# A minibinder against thioredoxin domain-containing protein 9

The starting design is a 65-residue minibinder that lays its second helix against thioredoxin domain-containing protein 9. All structures and binding effects here are computed predictions, not experimental measurements.

Target sequence: MEGNGSIDMFSEVLENQFLQAAKLVENHLDSEIQKLDQIGEDELELLKEKRLAALRKAQQQKQEWLSKGHGEYREIGSERDFFQEVKESEKVVCHFYRDTTFRCKILDRHLAILAKKHLETKFLKLNVEKAPFLCERLRIKVIPTLALLRDGKTQDYIVGFTDLGNTDDFTTETLEWRLGCSDVINYR

Starting binder: PSPDEGRKAELRARAQRVRELLERKGRDNDMDLMYLDYIQVELVDAGDLDRAEAVLREWRRRAEQ

Structure prediction before any mutation:
Amino acid sequence: MEGNGSIDMFSEVLENQFLQAAKLVENHLDSEIQKLDQIGEDELELLKEKRLAALRKAQQQKQEWLSKGHGEYREIGSERDFFQEVKESEKVVCHFYRDTTFRCKILDRHLAILAKKHLETKFLKLNVEKAPFLCERLRIKVIPTLALLRDGKTQDYIVGFTDLGNTDDFTTETLEWRLGCSDVINYR
Amino acid sequence: PSPDEGRKAELRARAQRVRELLERKGRDNDMDLMYLDYIQVELVDAGDLDRAEAVLREWRRRAEQ
Repeated sequence: MEGNGSIDMFSEVLENQFLQAAKLVENHLDSEIQKLDQIGEDELELLKEKRLAALRKAQQQKQEWLSKGHGEYREIGSERDFFQEVKESEKVVCHFYRDTTFRCKILDRHLAILAKKHLETKFLKLNVEKAPFLCERLRIKVIPTLALLRDGKTQDYIVGFTDLGNTDDFTTETLEWRLGCSDVINYR
Repeated sequence: PSPDEGRKAELRARAQRVRELLERKGRDNDMDLMYLDYIQVELVDAGDLDRAEAVLREWRRRAEQ
């Protein structure tokens, strides 16, 4: 019992010094944790802002395409209209068709699907009987033919089904891949 | 006969000036040049001069932008 007063005071001083040192270390660690949290929050906020800006830009682009008639597969009534349609849009696919040719109806089904999927591209059809000038100048001799255009320049043609496996049973994905090869759609 | 030969010649000259404007601005793509040929063949030569003029005005306006 008798040593307790001296030992107790010595223990109390050491305990207080350890508690002060522990508190200083805890405060330092808390400060470092807060700095790391702030950096993480700032980086997350920047990423959110970039994502929101990208979404707004994508939505604006989508609205511009819709205003030009993209998103549907539609017939144009004359070859004169073809020139205007091509001038308005960066990417154009035009199906030169004839009502009496069954393979044209096969393409119609695929193109209608792709027109809804690829808003960046204008999908058109034009009856060759209404397009003698275009057929002569573009040398459209095989029906169906797809004319593939970018920025008012002919990039390529898909003539009949030769590039589609020479079969009536090609898939929409095969046609999509082939259009992507000519850079007239955004293909992944 | 060709009662509008002077107007046809003028419209052909206007088509050429639009072509030159497109070339100066670096906008002489295949379809624009083919369209100017189309105007000459389908509208001017066929005598549809009012429509040819309206189309050339629109294309000149767009080429100047």

Binder M31, M34, Y35, Y38 and V41 cover a hydrophobic patch around target F83 and F133. At its rim, binder D32 and D37 form salt bridges with target K87 and R137 respectively, while loop residue N29 meets target D151, G152 and K153. Every replacement below is in the binder.

## The loop and second helix

Round 1. Consider N to M at position 29 in the loop, D to E at position 37 beside target R137, and V to A at position 41, where valine touches target F133. Does this raise, lower or preserve binding?

Result: It raises predicted binding greatly. Binder M29 makes a backbone hydrogen bond with target T154, E37 keeps the salt bridge and meets target F133, and A41 has no lasting contact. Binder R19 now reaches target R137, and M31 reaches target F83, suggesting a subtly different seating. All three replacements carry forward into the best design so far.

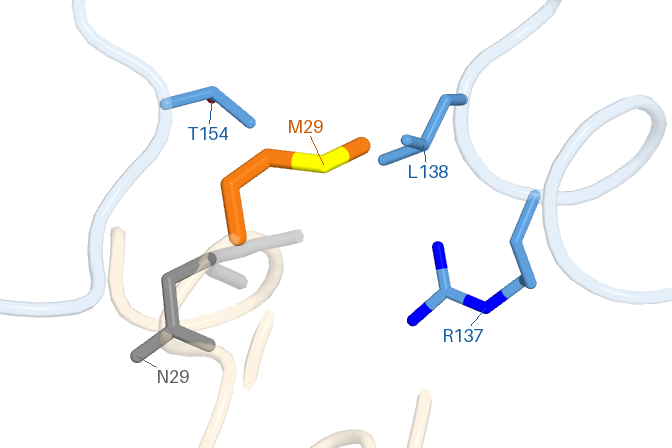
N to M at position 29 near target R137, L138 and T154, with the old binder overlaid on the new pose (old side chain gray, new orange, target blue). Only one of the repeated predictions is pictured each time, with dashes for its possible hydrogen bonds; a bond that most other predictions lack is treated as absent in the text.

Round 2. Binder M29 bonds to target T154, Y35 rests on target F83, and Y38 spans target E79, R80, F83 and F133. Do M to D at position 29, Y to G at position 35 and Y to D at position 38 affect binding?

Result: They seem to: predicted binding falls far below the best design so far. No reliable bound arrangement emerges, plausibly because losing both rings uncovers the hydrophobic patch.

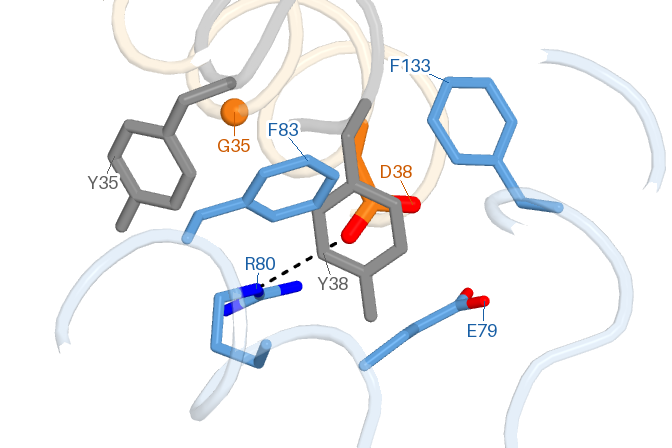
Y to D at position 38 and Y to G at position 35, near target R80, F83 and F133.

## The hydrophobic centre and its rim

Round 3. Binder M31 nestles among target F82, F83, V86, L149 and G152, and M34 among target F83, F133, R137 and L138. Is M to L at position 31 with M to F at position 34 harmful or helpful?

Result: Very harmful, the prediction suggests. The binder shifts, and although F34 keeps the same neighbours, L31 only grazes the target. Flexible, unbranched methionines may fit where these shapes cannot.

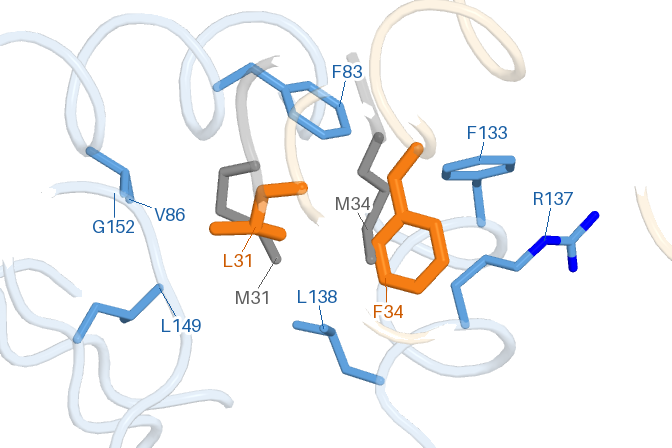
M to L at position 31 and M to F at position 34, near target F83, V86 and F133.

Round 4. Binder D32 and E42 form salt bridges with target K87 and R80. True or false: D to A at position 32 with E to A at position 42 weakens binding?

Result: False; predicted binding barely shifts, and the best design so far stays. Both bridges disappear, so they probably add little, as is common for charges exposed to water.

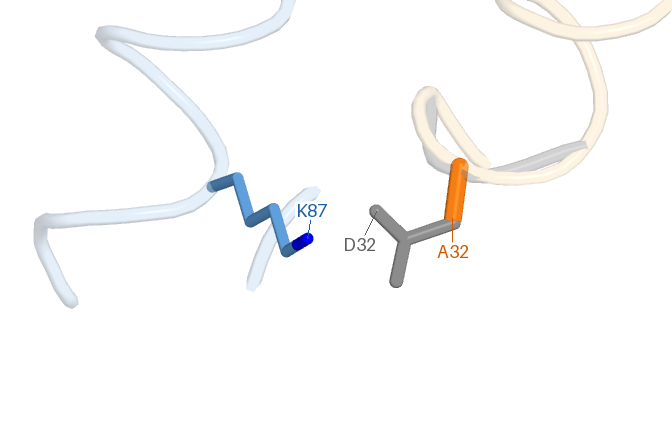
D to A at position 32, beside target K87.

Round 5. Binder M29 bonds to target T154, D32 pairs with target K87, and M34 occupies the central patch. Tighter or looser binding after M to L at position 29, D to T at position 32 and M to P at position 34?

Result: Much looser, as modelled. The binder moves: L29 still holds target T154, but T32 loses the bridge, P34 loses target R137 and L138, and M31 leaves target F83. Proline may distort the helix.

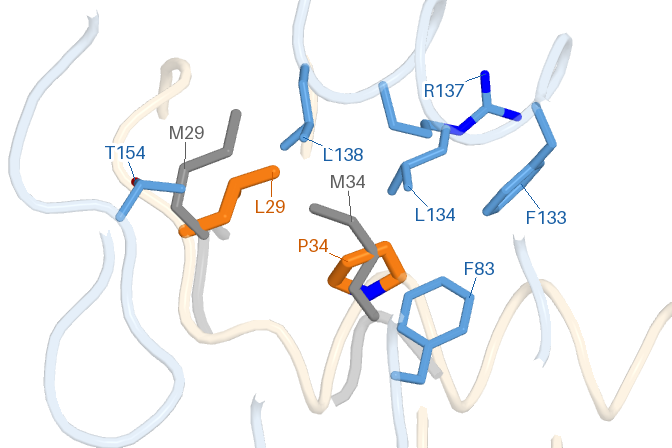
M to P at position 34 and M to L at position 29, near target F83, F133 and T154.

Round 6. Binder R19, in the first helix, lies against target R137, M34 sits centrally, and E42 pairs with target R80. Consider R to K at position 19, M to Q at position 34 and E to V at position 42. Is binding raised, lowered or preserved?

Result: Predicted binding is sharply lowered. Binder K19 keeps the same neighbour, V42 loses the bridge, and Q34 merely brushes the patch. Since that bridge appears dispensable in round 4, polar glutamine on a greasy surface is the likelier cause.

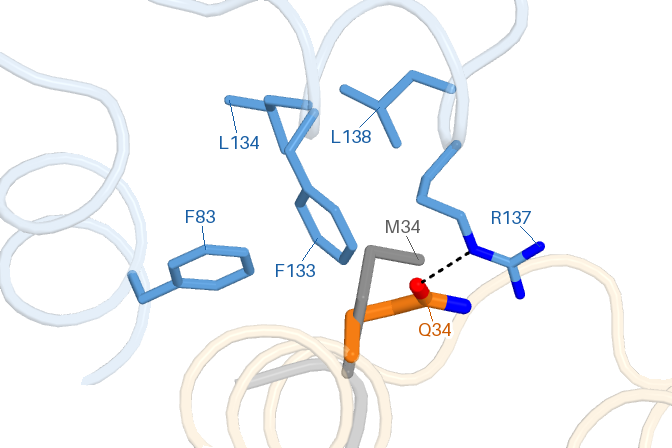
M to Q at position 34, near target F83, F133 and L138.

## Around target F133 and R137

Round 7. Binder M34 and E37 both touch target F133 and R137. Do M to I at position 34 and E to R at position 37 affect binding?

Result: Apparently so: computed binding weakens greatly. The binder finds no convincing placement. Arginine may repel target R137, and branched isoleucine may fit poorly.

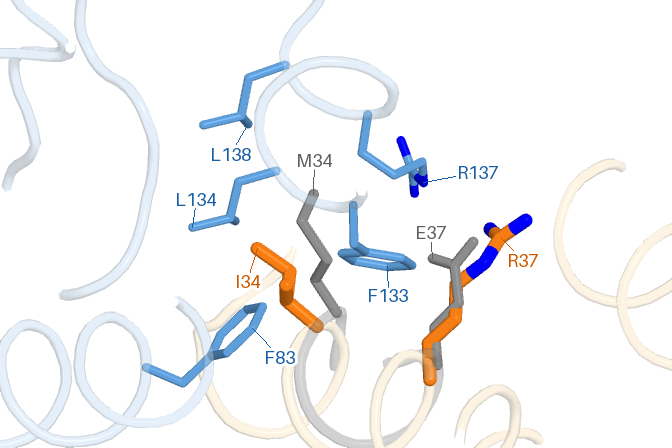
M to I at position 34 and E to R at position 37, overlaid on the earlier pose near target F133 and R137.

Round 8. Binder D30 touches target K153 from the loop, E37 pairs with target R137, and Y38 covers target F83 and F133. Is combining D to E at position 30, E to K at position 37 and Y to F at position 38 harmful or helpful?

Result: Very harmful, by prediction. The pose is uncertain. A positive charge facing target R137 is again suspect, though the milder replacements may contribute.

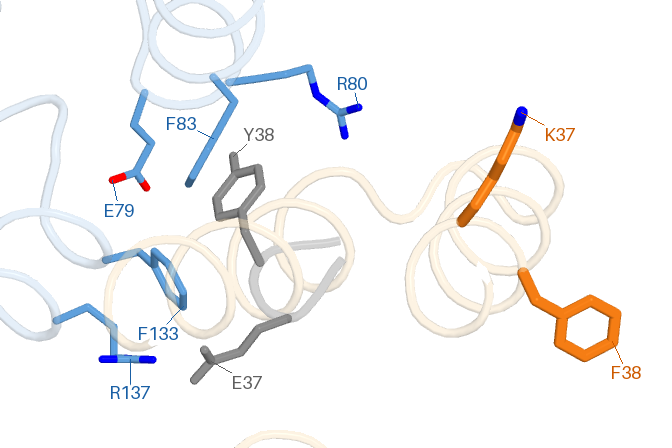
Y to F at position 38 and E to K at position 37, overlaid on the earlier pose near target F83 and R137.

Round 9. Binder M29, E37 and Y38 meet target T154, R137 and the hydrophobic patch respectively. True or false: M to I at position 29, E to A at position 37 and Y to M at position 38 make a weaker binder?

Result: False; expected binding is about the same, and nothing carries forward. Binder I29 keeps the backbone bond and touches target K153, M38 retains tyrosine's neighbours, and A37 loses the bridge. Target L138 now meets binder M31 instead of M34. Hydrophobic coverage at position 38 may matter more than a ring.

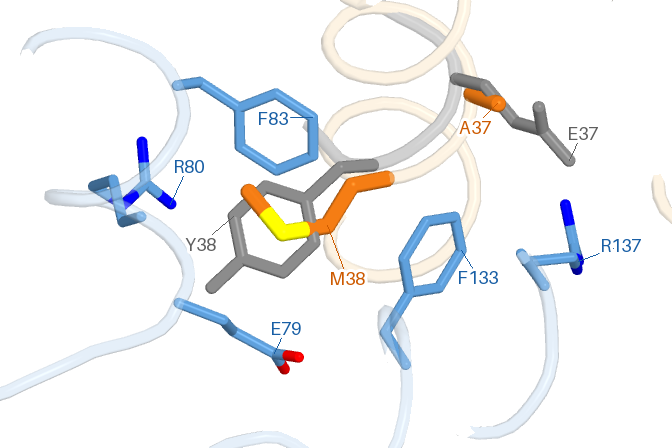
Y to M at position 38 and E to A at position 37, near target F83, F133 and R137.

Round 10. Binder M29 holds target T154 through its backbone, and E37 lies on target F133 and R137. Tighter or looser after M to G at position 29 and E to Y at position 37?

Result: Far looser, in the prediction. No dependable complex emerges. Glycine may make the loop too mobile, or tyrosine may crowd the interface.

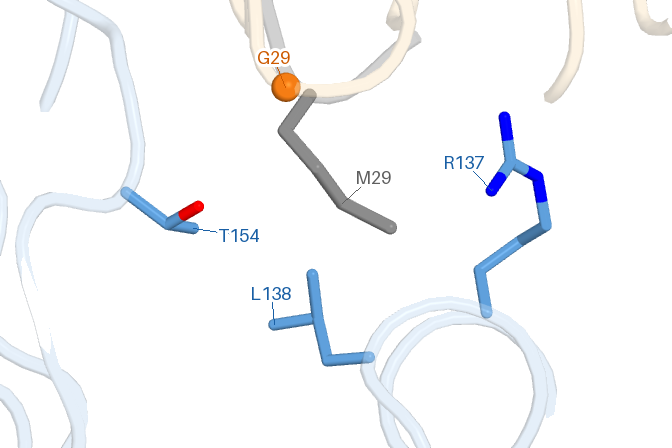
M to G at position 29, overlaid on the earlier pose near target L138 and T154.

## Along target R80 and K87

Round 11. Consider D to W at position 32 and E to D at position 42, the partners of target K87 and R80. Does this raise, lower or preserve binding?

Result: It lowers predicted binding greatly. Yet binder W32 leans on target K87 and D42 keeps its bridge, so the contacts do not explain the loss.

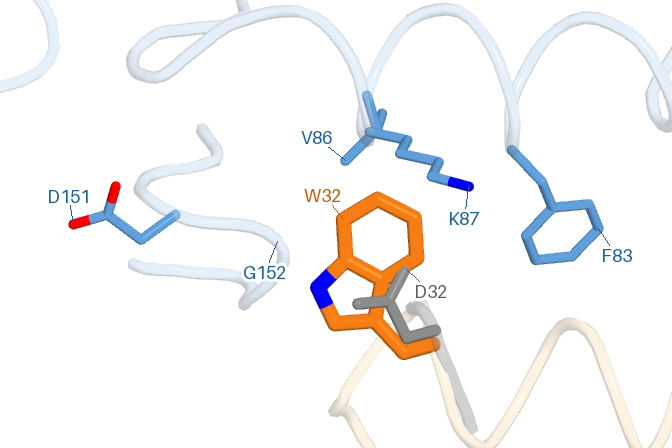
D to W at position 32, near target F83, V86 and K87.

Round 12. Binder D32 and E42 make the rim bridges, and Y38 covers the patch. Do D to N at position 32, Y to D at position 38 and E to D at position 42 affect binding?

Result: They seem to: modelled binding is much weaker, with no trustworthy pose. As in round 2, binder D38 probably sacrifices hydrophobic coverage and may repel target E79.

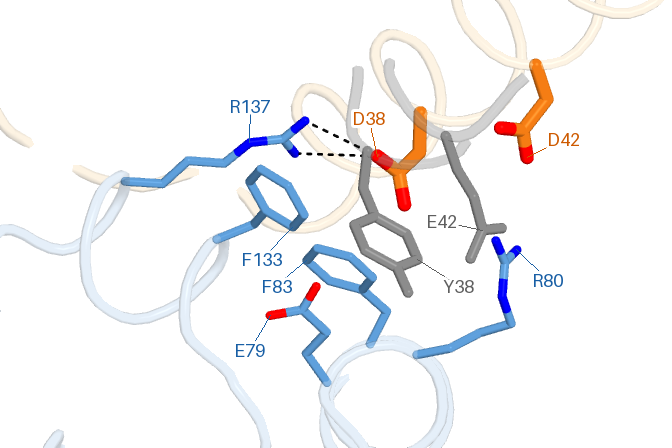
Y to D at position 38 and E to D at position 42, near target E79, R80 and F83.

Round 13. Binder D30, D32 and Y35 touch target K153, K87 and F83 respectively. Are D to S at position 30, D to N at position 32 and Y to D at position 35 together harmful or helpful?

Result: Very harmful to predicted binding. The placement is unresolved. Putting a charge against target F83 is a plausible cause.

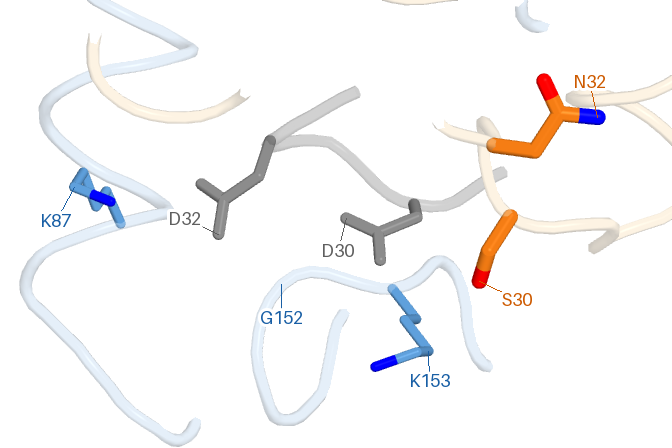
D to S at position 30 and D to N at position 32, overlaid on the earlier pose near target K87 and K153.

## From the centre to the target strand

Round 14. Binder M34 sits in the central patch, while I39 grazes target R80. True or false: M to R at position 34 with I to F at position 39 weakens binding?

Result: True; predicted binding is far weaker. No clear docking emerges, perhaps because burying arginine beside target R137 is costly.

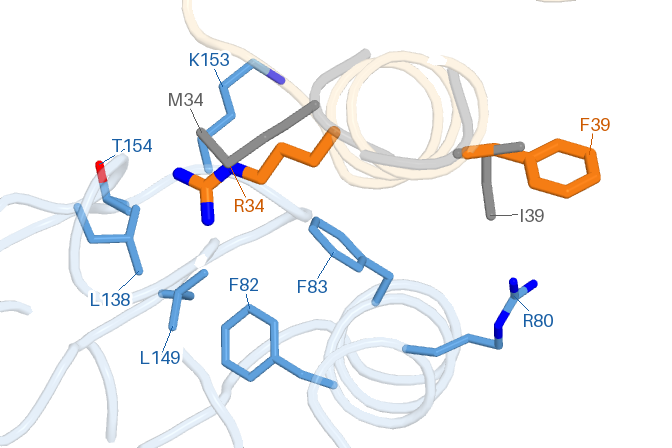
M to R at position 34 and I to F at position 39, overlaid on the earlier pose near target R80, F83 and L138.

Round 15. Binder M29 bonds to the backbone of target T154, and E37 pairs with target R137. Tighter or looser after M to N at position 29 and E to D at position 37?

Result: Tighter, as predicted, and both replacements are kept. Binder N29 adds a side-chain hydrogen bond to the backbone of target T154, which may steady the loop, and D37 retains the bridge. Binder E23 and D30 gain salt bridges with target R139 and K153, and M31 reaches target L138.

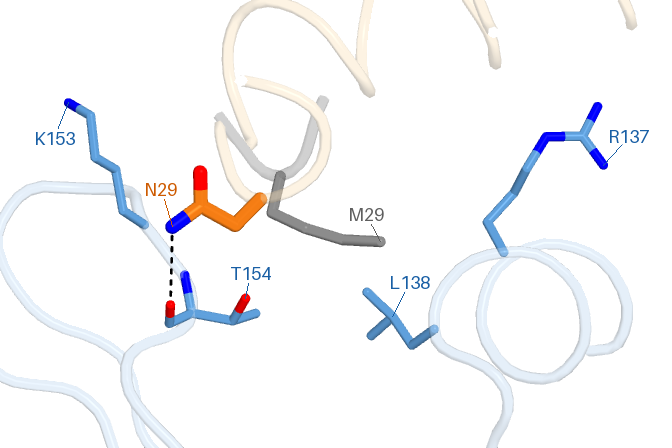
M to N at position 29, near target K153 and T154.

## The whole interface

The best design overall comes from round 15: PSPDEGRKAELRARAQRVRELLERKGRDNDMDLMYLDYIQAELVDAGDLDRAEAVLREWRRRAEQ

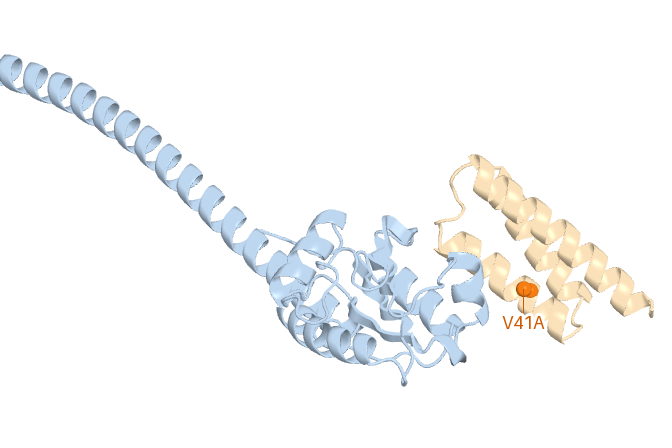
The final complex, with the target pale blue, the binder pale orange and the side chain that differs from the start as orange spheres.

With positions 29 and 37 restored, only V to A at position 41 separates this design from the start, so that replacement accounts for the large predicted gain. Alanine makes no steady contact itself; its smaller size may let the helix settle better beside target F133.

The predictions favor flexible hydrophobic side chains at binder positions 31 and 34, tyrosine at 35, a large hydrophobic residue such as tyrosine or methionine at 38, and a small one at 41. They also favor binder N29 bonding to target T154, together with D37 facing target R137, while the bridges from positions 32 and 42 seem optional. They disfavor replacing binder M34, putting aspartate at 35 or 38, and placing positive or bulky residues at 37, although each of these warnings rests on combined replacements.